# Side-chain swaps in a nanobody against a Rubrobacter Rieske protein

The target is a Rieske (2Fe-2S) protein from Rubrobacter.

Target sequence: MISPYKPDVQVYPDPAPKVKERNRWHFVCRLEEVPEGGMRPFKVGGRRIVVARVGGKLRAVANTCPHEAARMSDGKVERMWHGDRVGEHYQRERCVIVCPWHNFEFDLDTGGSVSEPERMRLKTYPVEVLNGEVLVLV

Starting nanobody, numbered sequentially along the chain: QVQLQESGGGLVQPGGSLRLSCAASGTLSDIDVLGWYRQAPGKERELVASIDSDGEALYAESVEGRFTISRDNVKNTLYLQMNSLKPEDTAMYYCRDITWISWGQGTQVTVSS

Predicted complex (target, then binder):
């Protein structure tokens, strides 16, 4: 388990890589600091985001639930399986982040709410791993 | 919406070179950050290089010094110059706007003797 949530300080671990000097990507942490099934909140360029790792893949979304502003990093992430096509796949993986207050589920790839995708979205942010470092584009 | 089409892949011997191209259907300069990704068999797609609108590039350590990403806004094309190719560089290569969800068909690069 990585360290408890830190509200605003993970942007500058020492020694910090110089990502901003090279590109618009922002370094947030080392890959190992986001364990499988885990989430870490960051403040990047004045935005509150959460980085989640599900199925080995990182995703980054806004850390504020659009319903009543709950902190999404206090919730959970889940893999959802559903089948939708005869003869192709019995299941199609969908990864969601679940709001801790009212259990609204948001697709980690699109940001859309599972129940009300046209009315509620989390903003998504590109996230990549480069040289063992997690980088987010805001 | 700008569409991006990869080309320039092929079969090459170790130590050889290839230049990949990514032709844009719209205005390439409207895209803030572009990237080249690759996917080797059995592996996840990974970012290989990115370039922003100011021309600043970022590279994976495994390709730094060997690959060069560039954009030509006059020709409306993104490039990846790949030198000193190794068998480990064998993969399907994709270009895209970093902010997009969808992927193109890619272009295959195979490095073998």
């Amino acid at each position: 388990m990585i360290s408890p949530y830190k509200p605003d300080v993970q942007v500058y671990p020492d020694p910090a890589p110089k990502v901003k000097e090279r590109n618009r990507w922002h370094f947030v942490c080392r890959l190992e600091e986001v364990p499988e099934g885990g989430m870490r909140p960051f403040k990047v360029g004045g935005r509150r985001i959460v980085v989640a790792r599900v199925g080995g893949k990182l995703r980054a979304v806004a850390n504020t639930c659009p319903h009543e502003a709950a902190r999404m990093s206090d919730g959970k992430v889940e893999r959802m399986w559903h089948g939708d096509r005869v003869g192709e796949h019995y299941q199609r993986e969908r990864c969601v982040i679940v709001c801790p207050w009212h259990n609204f589920e948001f697709d980690l790839d699109t940001g859309g709410s599972v129940s009300e995708p046209e009315r509620m979205r989390l903003k998504t942010y590109p996230v990549e791993v480069l040289n063992g470092e997690v980088l987010v584009l805001v | 919406q700008v569409q991006l089409q990869e080309s320039g892949g092929g079969l090459v011997q170790p130590g050889g070179s290839l230049r990949l191209s990514c032709a844009a259907s719209g205005t390439l300069s409207d895209i803030d950050v572009l990237g080249w990704y690759r996917q080797a068999p059995g592996k996840e797609r990974e970012l290989v290089a990115s370039i922003d609108s100011d021309g600043e590039a970022l590279y994976a350590e495994s390709v730094e010094g060997r690959f060069t990403i560039s954009r030509d806004n006059v020709k409306n094309t993104l490039y990846l110059q790949m030198n000193s190719l190794k068998p480990e560089d064998t993969a399907m290569y994709y270009c895209r706007d970093i902010t997009w969800i969808s992927w193109g068909q890619g272009t295959q690069v195979t490095v073998s003797s």

All structures and binding outcomes here are computed, not measured.

Variant 1. The binder takes histidine in place of Asp52, threonine in place of Ala57 and isoleucine in place of Thr99. Predicted consequence: strengthened binding. In CDR2, Asp52 only grazes target Asn23 and Arg24, whereas His52 lies against Arg24 and hydrogen-bonds to the backbone of target Arg22. Thr57 gives up alanine's faint contact with Asn23. In CDR3, Ile99 trades a light touch on target Pro126 and Leu137 for packing against Asn23. Binder Asp32 and Val33 also reach Asn23, and binder Glu56 forms a salt bridge with Arg24. The swaps cannot be separated here, and all three pass into the incumbent, the best design so far.

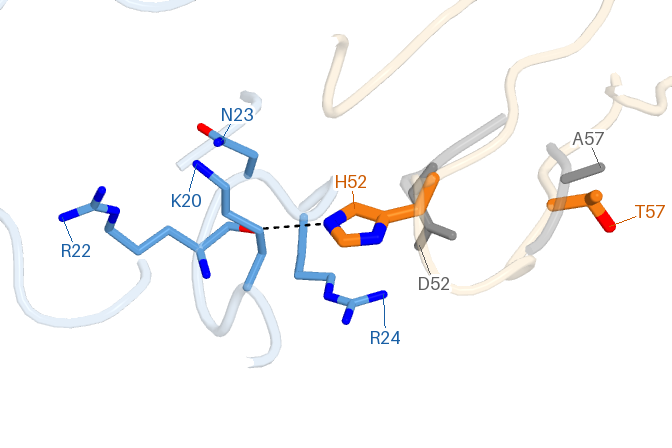
Histidine in place of Asp52 and threonine in place of Ala57 near target Arg22, Asn23 and Arg24, with old side chains gray, new ones orange and target residues blue. Dashes in these pictures mark polar contacts in a single prediction; a bond that most other predictions lack is treated as absent in the text.

Variant 2. With tryptophan in place of Glu56, predicted affinity comes out about even with the incumbent's. The salt bridge to target Arg24 disappears, and the new indole ring rests against target Trp25. Aromatic packing may roughly repay the lost charge pair. Glu56 stays.

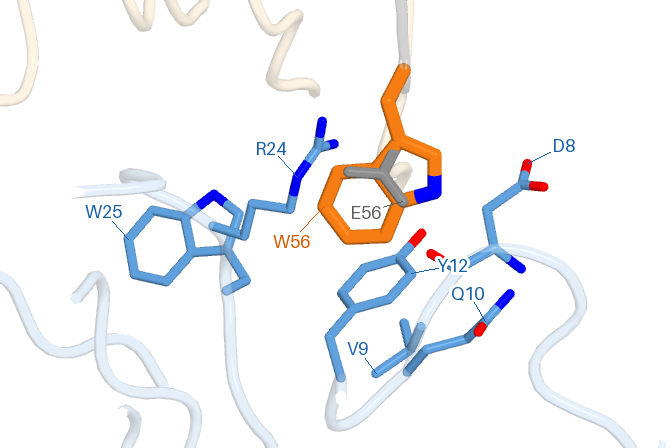
Tryptophan in place of Glu56 near target Arg24 and Trp25, with the old binder laid onto the new pose.

Variant 3. The short version for aspartate in place of His52: likely worse binding. Histidine bonds to the backbone of target Arg22 and leans on target Arg24, while the reverted binder has no reliably modelled pose. This isolates one swap from variant 1 and suggests that a ring able to both pack and hydrogen-bond suits this site better than a small acid, despite the nearby arginines. His52 is kept.

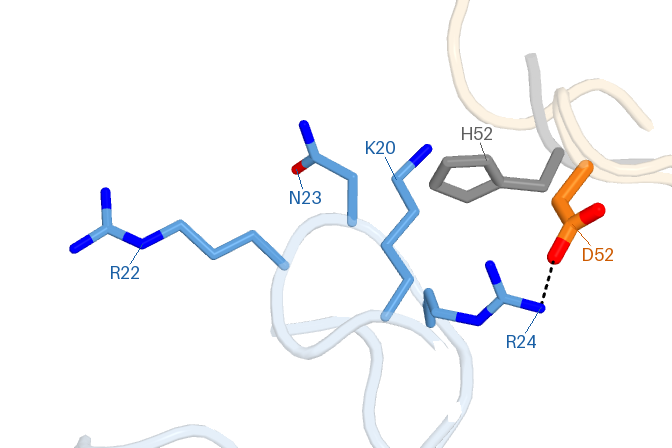
Aspartate in place of His52, with target Lys20, Arg22, Asn23 and Arg24.

Variant 4. As long as it has threonine in place of Ser50 and aspartate in place of Glu56, the binder is expected to outbind the incumbent. Both CDR2 swaps preserve a contact: Thr50 still hydrogen-bonds to target Trp25, and Asp56 still pairs with target Arg24. New hydrogen bonds appear elsewhere, from binder Ser53 to target Lys20 and, through backbone, between binder Tyr59 and target Asn131. The added methyl group or the shorter acid may seat the loop more closely. Both swaps are carried forward.

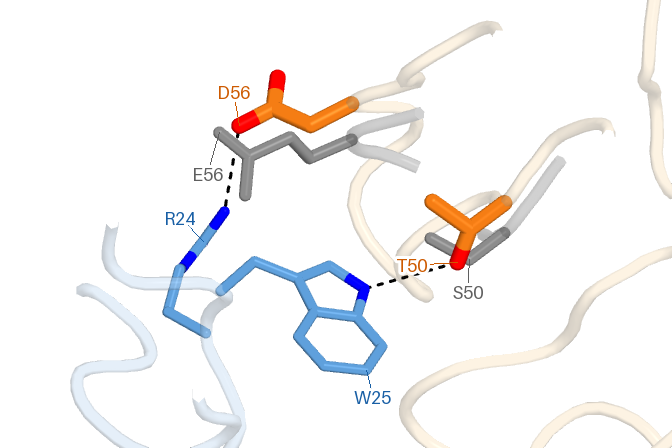
Threonine in place of Ser50 and aspartate in place of Glu56, with target Arg24 and Trp25.

Variant 5. The predicted outcome of glutamate in place of Leu58 is a large loss of binding. Leu58, in CDR2, covers Trp25 and Leu130 on the target's strands, and with glutamate there the binder cannot be placed with confidence. A likely reason is that a carboxylate sheds water at a cost these nonpolar side chains cannot repay. The incumbent stands.

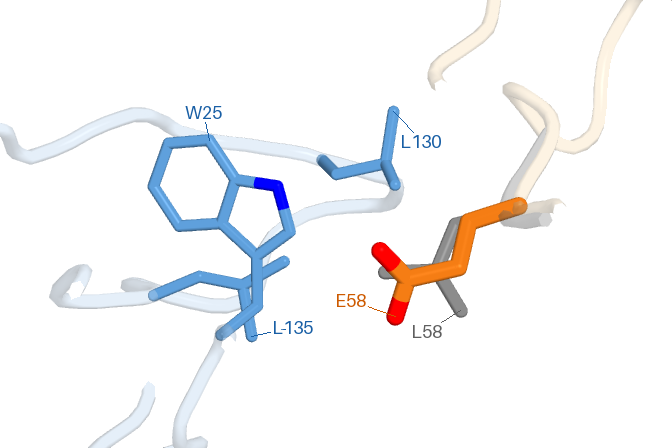
Glutamate in place of Leu58, laid onto the earlier design's pose beside target Trp25, Leu130 and Leu135.

Variant 6. With aspartate in place of Ile101, the modelled binder plausibly binds the target better. Neither residue at this CDR3 position has a lasting target contact. Elsewhere, binder Arg96 gains a salt bridge to target Glu128, while binder Asp32 and Ser53 let go of target Lys20 and binder Thr50 loses its hydrogen bond to target Trp25. The effect seems indirect, perhaps through the positioning of Arg96, though the contacts do not show why the trade is favorable. Asp101 joins the incumbent.

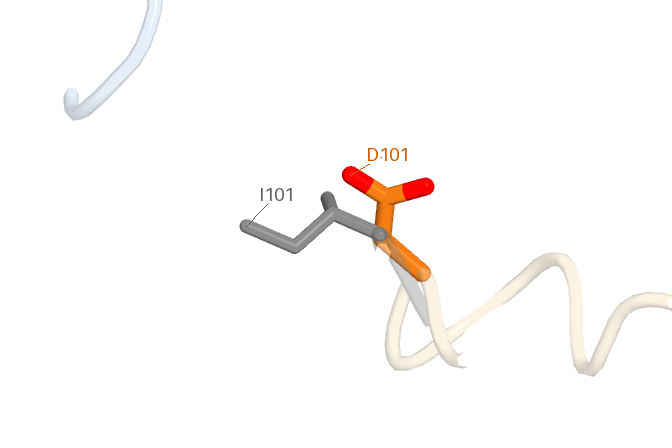
Aspartate in place of Ile101, with no target residue close enough to draw.

Variant 7. Predicted consequence of proline in place of Leu58: greatly weakened binding. Leucine's packing against target Trp25 and Leu130 shrinks to a glancing contact with Leu130. Proline is uncharged, so avoiding charge is evidently not enough here. The position probably needs leucine's reach, and proline may also distort the backbone. Leu58 remains.

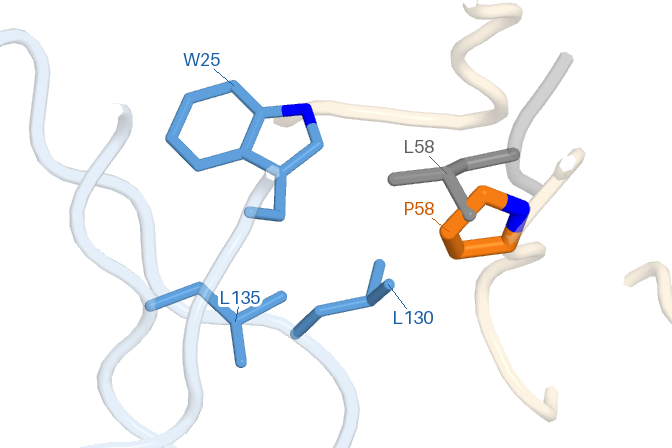
Proline in place of Leu58, with target Trp25, Leu130 and Leu135.

Variant 8. With valine in place of Leu58 and glycine in place of Ile98, computed affinity comes out far behind the incumbent's. Both original residues press on target Trp25, with Leu58 also meeting target Leu130 and Ile98, in CDR3, meeting target Pro126. The variant yields no trustworthy pose. Removing nonpolar bulk around Trp25 is a plausible cause, though each swap's share is unknown. Neither is kept.

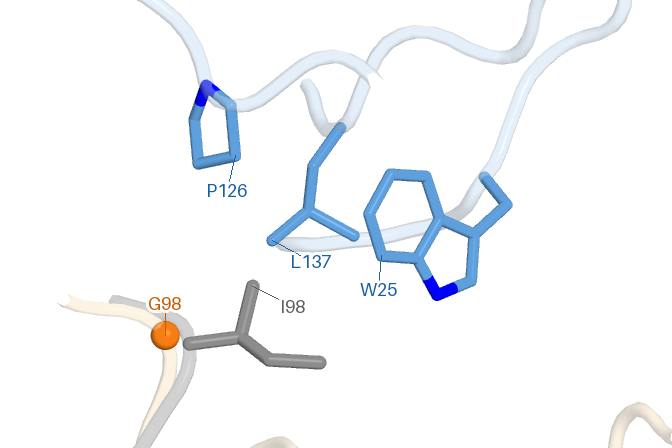
Glycine in place of Ile98, laid onto the earlier design's pose beside target Trp25, Pro126 and Leu137.

Variant 9. The short version for tyrosine in place of Asp32, isoleucine in place of Tyr59 and serine in place of Arg96: likely worse binding. Asp32, in CDR1, touches and hydrogen-bonds to target Asn23, but Tyr32 finds no stable partner. Ile59 merely brushes target Leu130 and Asn131, without the backbone hydrogen bond to Asn131. Ser96, short and neutral, loses the salt bridge to target Glu128. Any of these polar losses could matter, and the incumbent is unchanged.

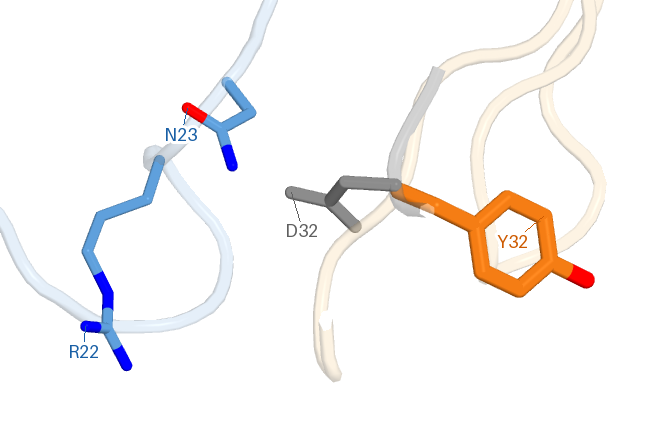
Tyrosine in place of Asp32, with target Arg22 and Asn23.

Variant 10. With alanine in place of Ser29, the binder is expected to track the incumbent closely. Neither side chain at this CDR1 position stays in touch with the target, so the hydroxyl appears to contribute little to the interface. Ser29 is retained.

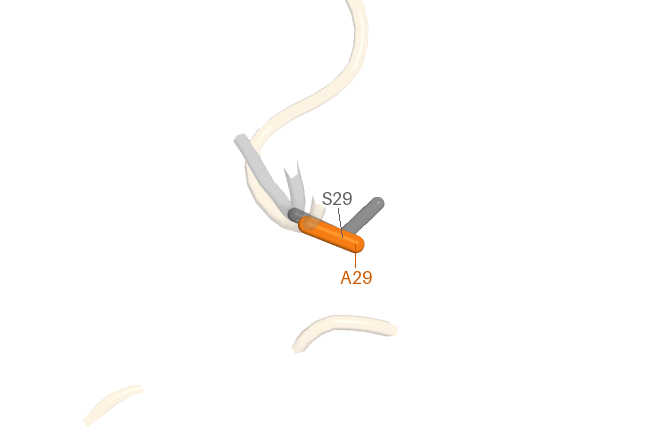
Alanine in place of Ser29, with no target residue close enough to draw.

Variant 11. The computed outcome of glycine in place of Asp56 is a loss of binding. The salt bridge to target Arg24 goes, and glycine makes no lasting contact of its own. Tryptophan in variant 2 also gives up this bridge but gains packing, which may explain why it holds level and glycine does not. Asp56 stays.

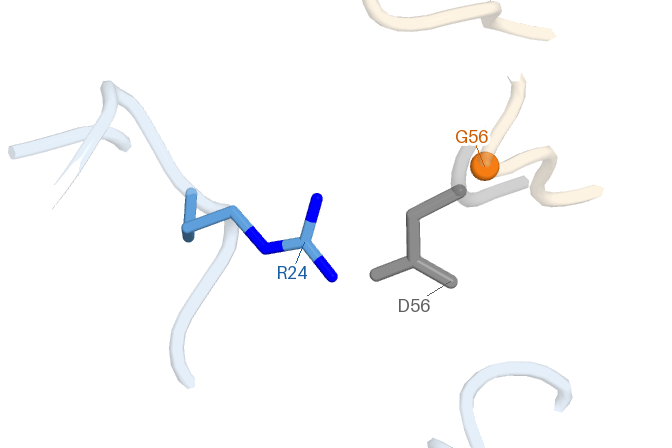
Glycine in place of Asp56, with target Arg24.

Variant 12. With lysine in place of Arg96, valine in place of Ile98 and arginine in place of Ile99, the modelled binder plausibly binds the target far worse. Lys96 keeps the positive charge but not the salt bridge to target Glu128. Val98 still sits against target Trp25 and Pro126, and Arg99 stays on target Leu137 while exchanging packing on target Asn23 for a hydrogen bond. Elsewhere, binder Asp32, His52 and Tyr59 lose hydrogen bonds to target Asn23, Arg22 and Asn131, respectively. New contacts, including a salt bridge from binder Asp54 to target Lys20, apparently fail to compensate. All three swaps are dropped.

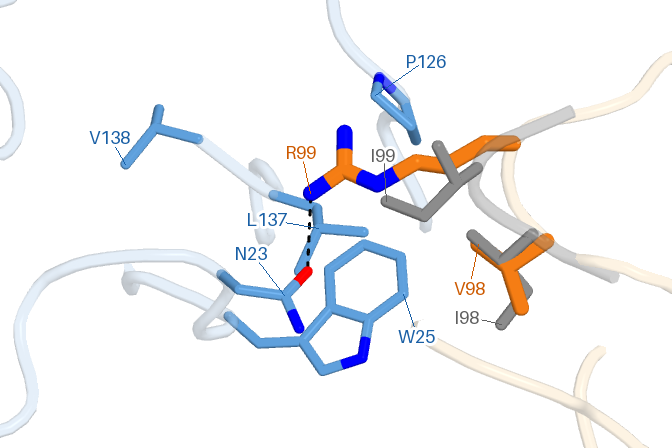
Valine in place of Ile98 and arginine in place of Ile99, with target Asn23, Trp25, Pro126 and Leu137.

Variant 13. Predicted consequence of tyrosine in place of Asp54 and threonine in place of Asp56: weakened binding. In the incumbent, both CDR2 aspartates form salt bridges with target Arg24. Tyr54 only skims target Val19 and Arg22, and Thr56 has no persistent contact. Depriving Arg24 of these acidic partners is the probable cost, consistent with variant 11. Both aspartates remain.

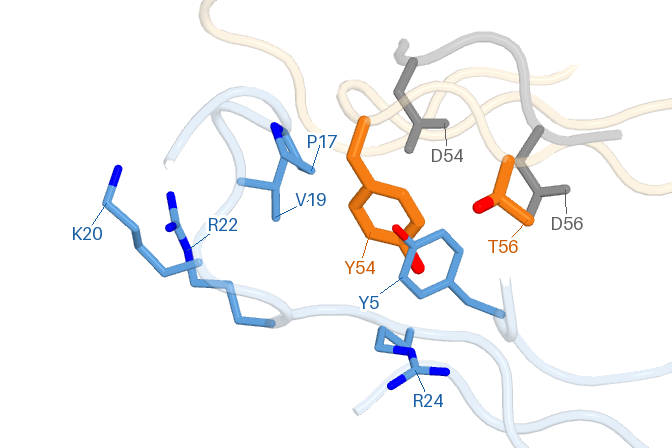
Tyrosine in place of Asp54 and threonine in place of Asp56, with target Val19, Lys20, Arg22 and Arg24.

Variant 14. With arginine in place of Thr50, isoleucine in place of Tyr59 and tyrosine in place of Ile99, predicted affinity comes out far behind the incumbent's. Before the swaps, Thr50 rests on target Trp25, Tyr59 has a backbone hydrogen bond with target Asn131, and Ile99 lies against target Asn23 and Leu137. Afterward the pose is too uncertain to read. The larger side chains at 50 and 99 might crowd the interface, but no contacts confirm this. The incumbent holds.

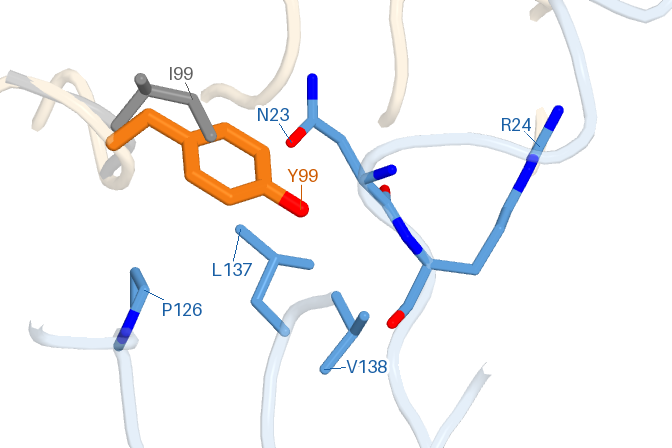
Tyrosine in place of Ile99, laid onto the earlier design's pose beside target Asn23, Arg24, Pro126 and Leu137.

Variant 15. The short version for serine in place of Thr50, aspartate in place of His52 and arginine in place of Asp56: likely much worse binding. Ser50 hydrogen-bonds to target Trp25 where threonine packs. Asp52 loses histidine's bonds to the backbone of target Arg22 and Asn23 and scarcely reaches target Arg24. Arg56 leaves Arg24, perhaps repelled by its charge, and lies on Asn23. Binder Asp32 switches from its hydrogen bond with Asn23 to a salt bridge with Arg24, and binder Tyr59 and Glu61 lose contacts with target Asn131. Variants 3 and 11 suggest that positions 52 and 56 both contribute. Nothing is carried forward.

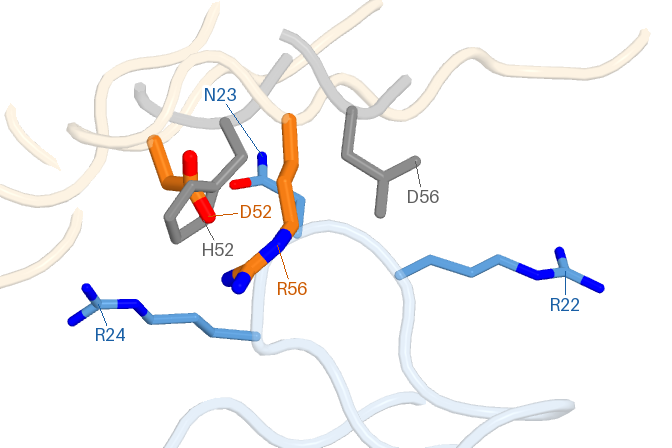
Aspartate in place of His52 and arginine in place of Asp56, with target Arg22, Asn23 and Arg24.

Variant 16. As long as it has serine in place of Arg96 and phenylalanine in place of Ile98, the binder is expected to underperform the incumbent by a wide margin. The salt bridge to target Glu128 vanishes, and Phe98 does not take over isoleucine's packing against target Trp25 and Pro126. The binder shifts, and its Asp32 and His52 lose hydrogen bonds to target Asn23 and Arg22. The ring may fit poorly, but its effect is entangled with the loss of Arg96. Both swaps are set aside.

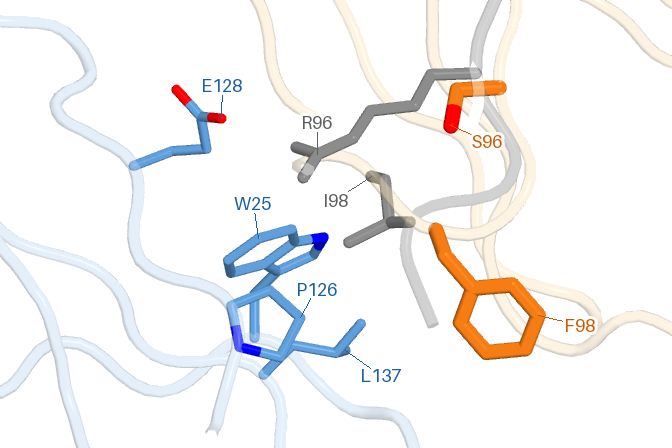
Phenylalanine in place of Ile98 and serine in place of Arg96, with target Trp25, Pro126, Glu128 and Leu137.

Variant 17. The predicted outcome of tryptophan in place of Asp32, isoleucine in place of Thr50 and methionine in place of His52 is a large loss of binding. Trp32 gives up aspartate's hold on target Asn23, while Ile50 meets target Trp25 as threonine does. Met52 settles on target Leu137, abandoning histidine's contacts with target Arg22, Asn23 and Arg24. Binder Ile31 takes over from Ile99 against Asn23. Nonpolar bulk seems a poor substitute for hydrogen bonds to this target loop, though no single swap is isolated. The incumbent stays.

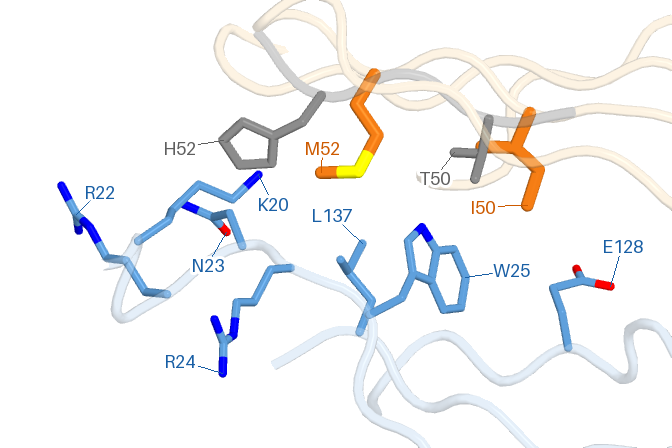
Methionine in place of His52 and isoleucine in place of Thr50, with target Arg22, Asn23, Arg24, Trp25 and Leu137.

The best design overall is variant 6, which differs from the start by Thr50, His52, Asp56, Thr57, Ile99 and Asp101. It is predicted to bind far better than the starting nanobody, with moderate confidence in the modelled interface.

Final sequence: QVQLQESGGGLVQPGGSLRLSCAASGTLSDIDVLGWYRQAPGKERELVATIHSDGDTLYAESVEGRFTISRDNVKNTLYLQMNSLKPEDTAMYYCRDIIWDSWGQGTQVTVSS

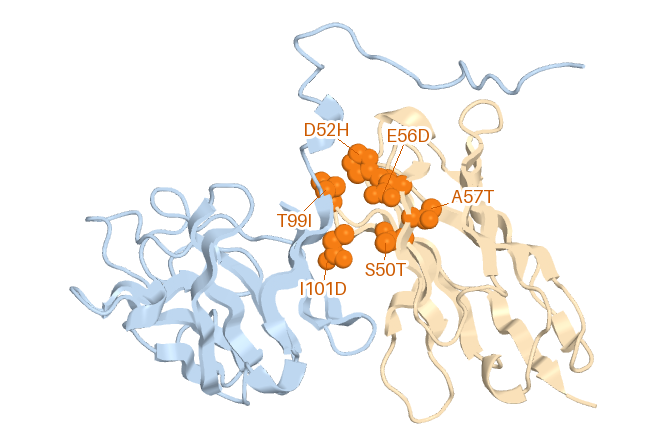
The whole final complex, with the target pale blue, the binder pale orange and side chains that differ from the start as orange spheres.

Against this target, the predictions favor an aliphatic core. Binder Leu58 and Ile98 cover target Trp25, Leu130 and Pro126, with compact Thr50 alongside, and binder Val33 and Ile99 meet target Leu137. Leu58 has the clearest support, since both single swaps there fare far worse.

Around that core, they favor specific polar partners. Binder His52 bonds to the backbone of target Arg22 and Asn23, binder Asp32 engages Asn23, and binder Asp54 and Asp56 pair with target Arg24. Binder Arg96 and framework Tyr37 hold target Glu128, while binder Tyr59 and Glu61 make backbone hydrogen bonds with target Asn131. Single swaps support His52, Asp56 and, without a steady contact of its own, Asp101. The evidence for Asp32, Asp54, Arg96 and Ile98 comes from combined swaps.

The predictions disfavor an acid or proline at binder position 58, aspartate at 52, and removing the acid at 56 with no contact to replace it. Less certainly, they disfavor replacing Arg96, even with lysine, changing the size of Ile98, and putting large aromatic side chains at 32 or 54.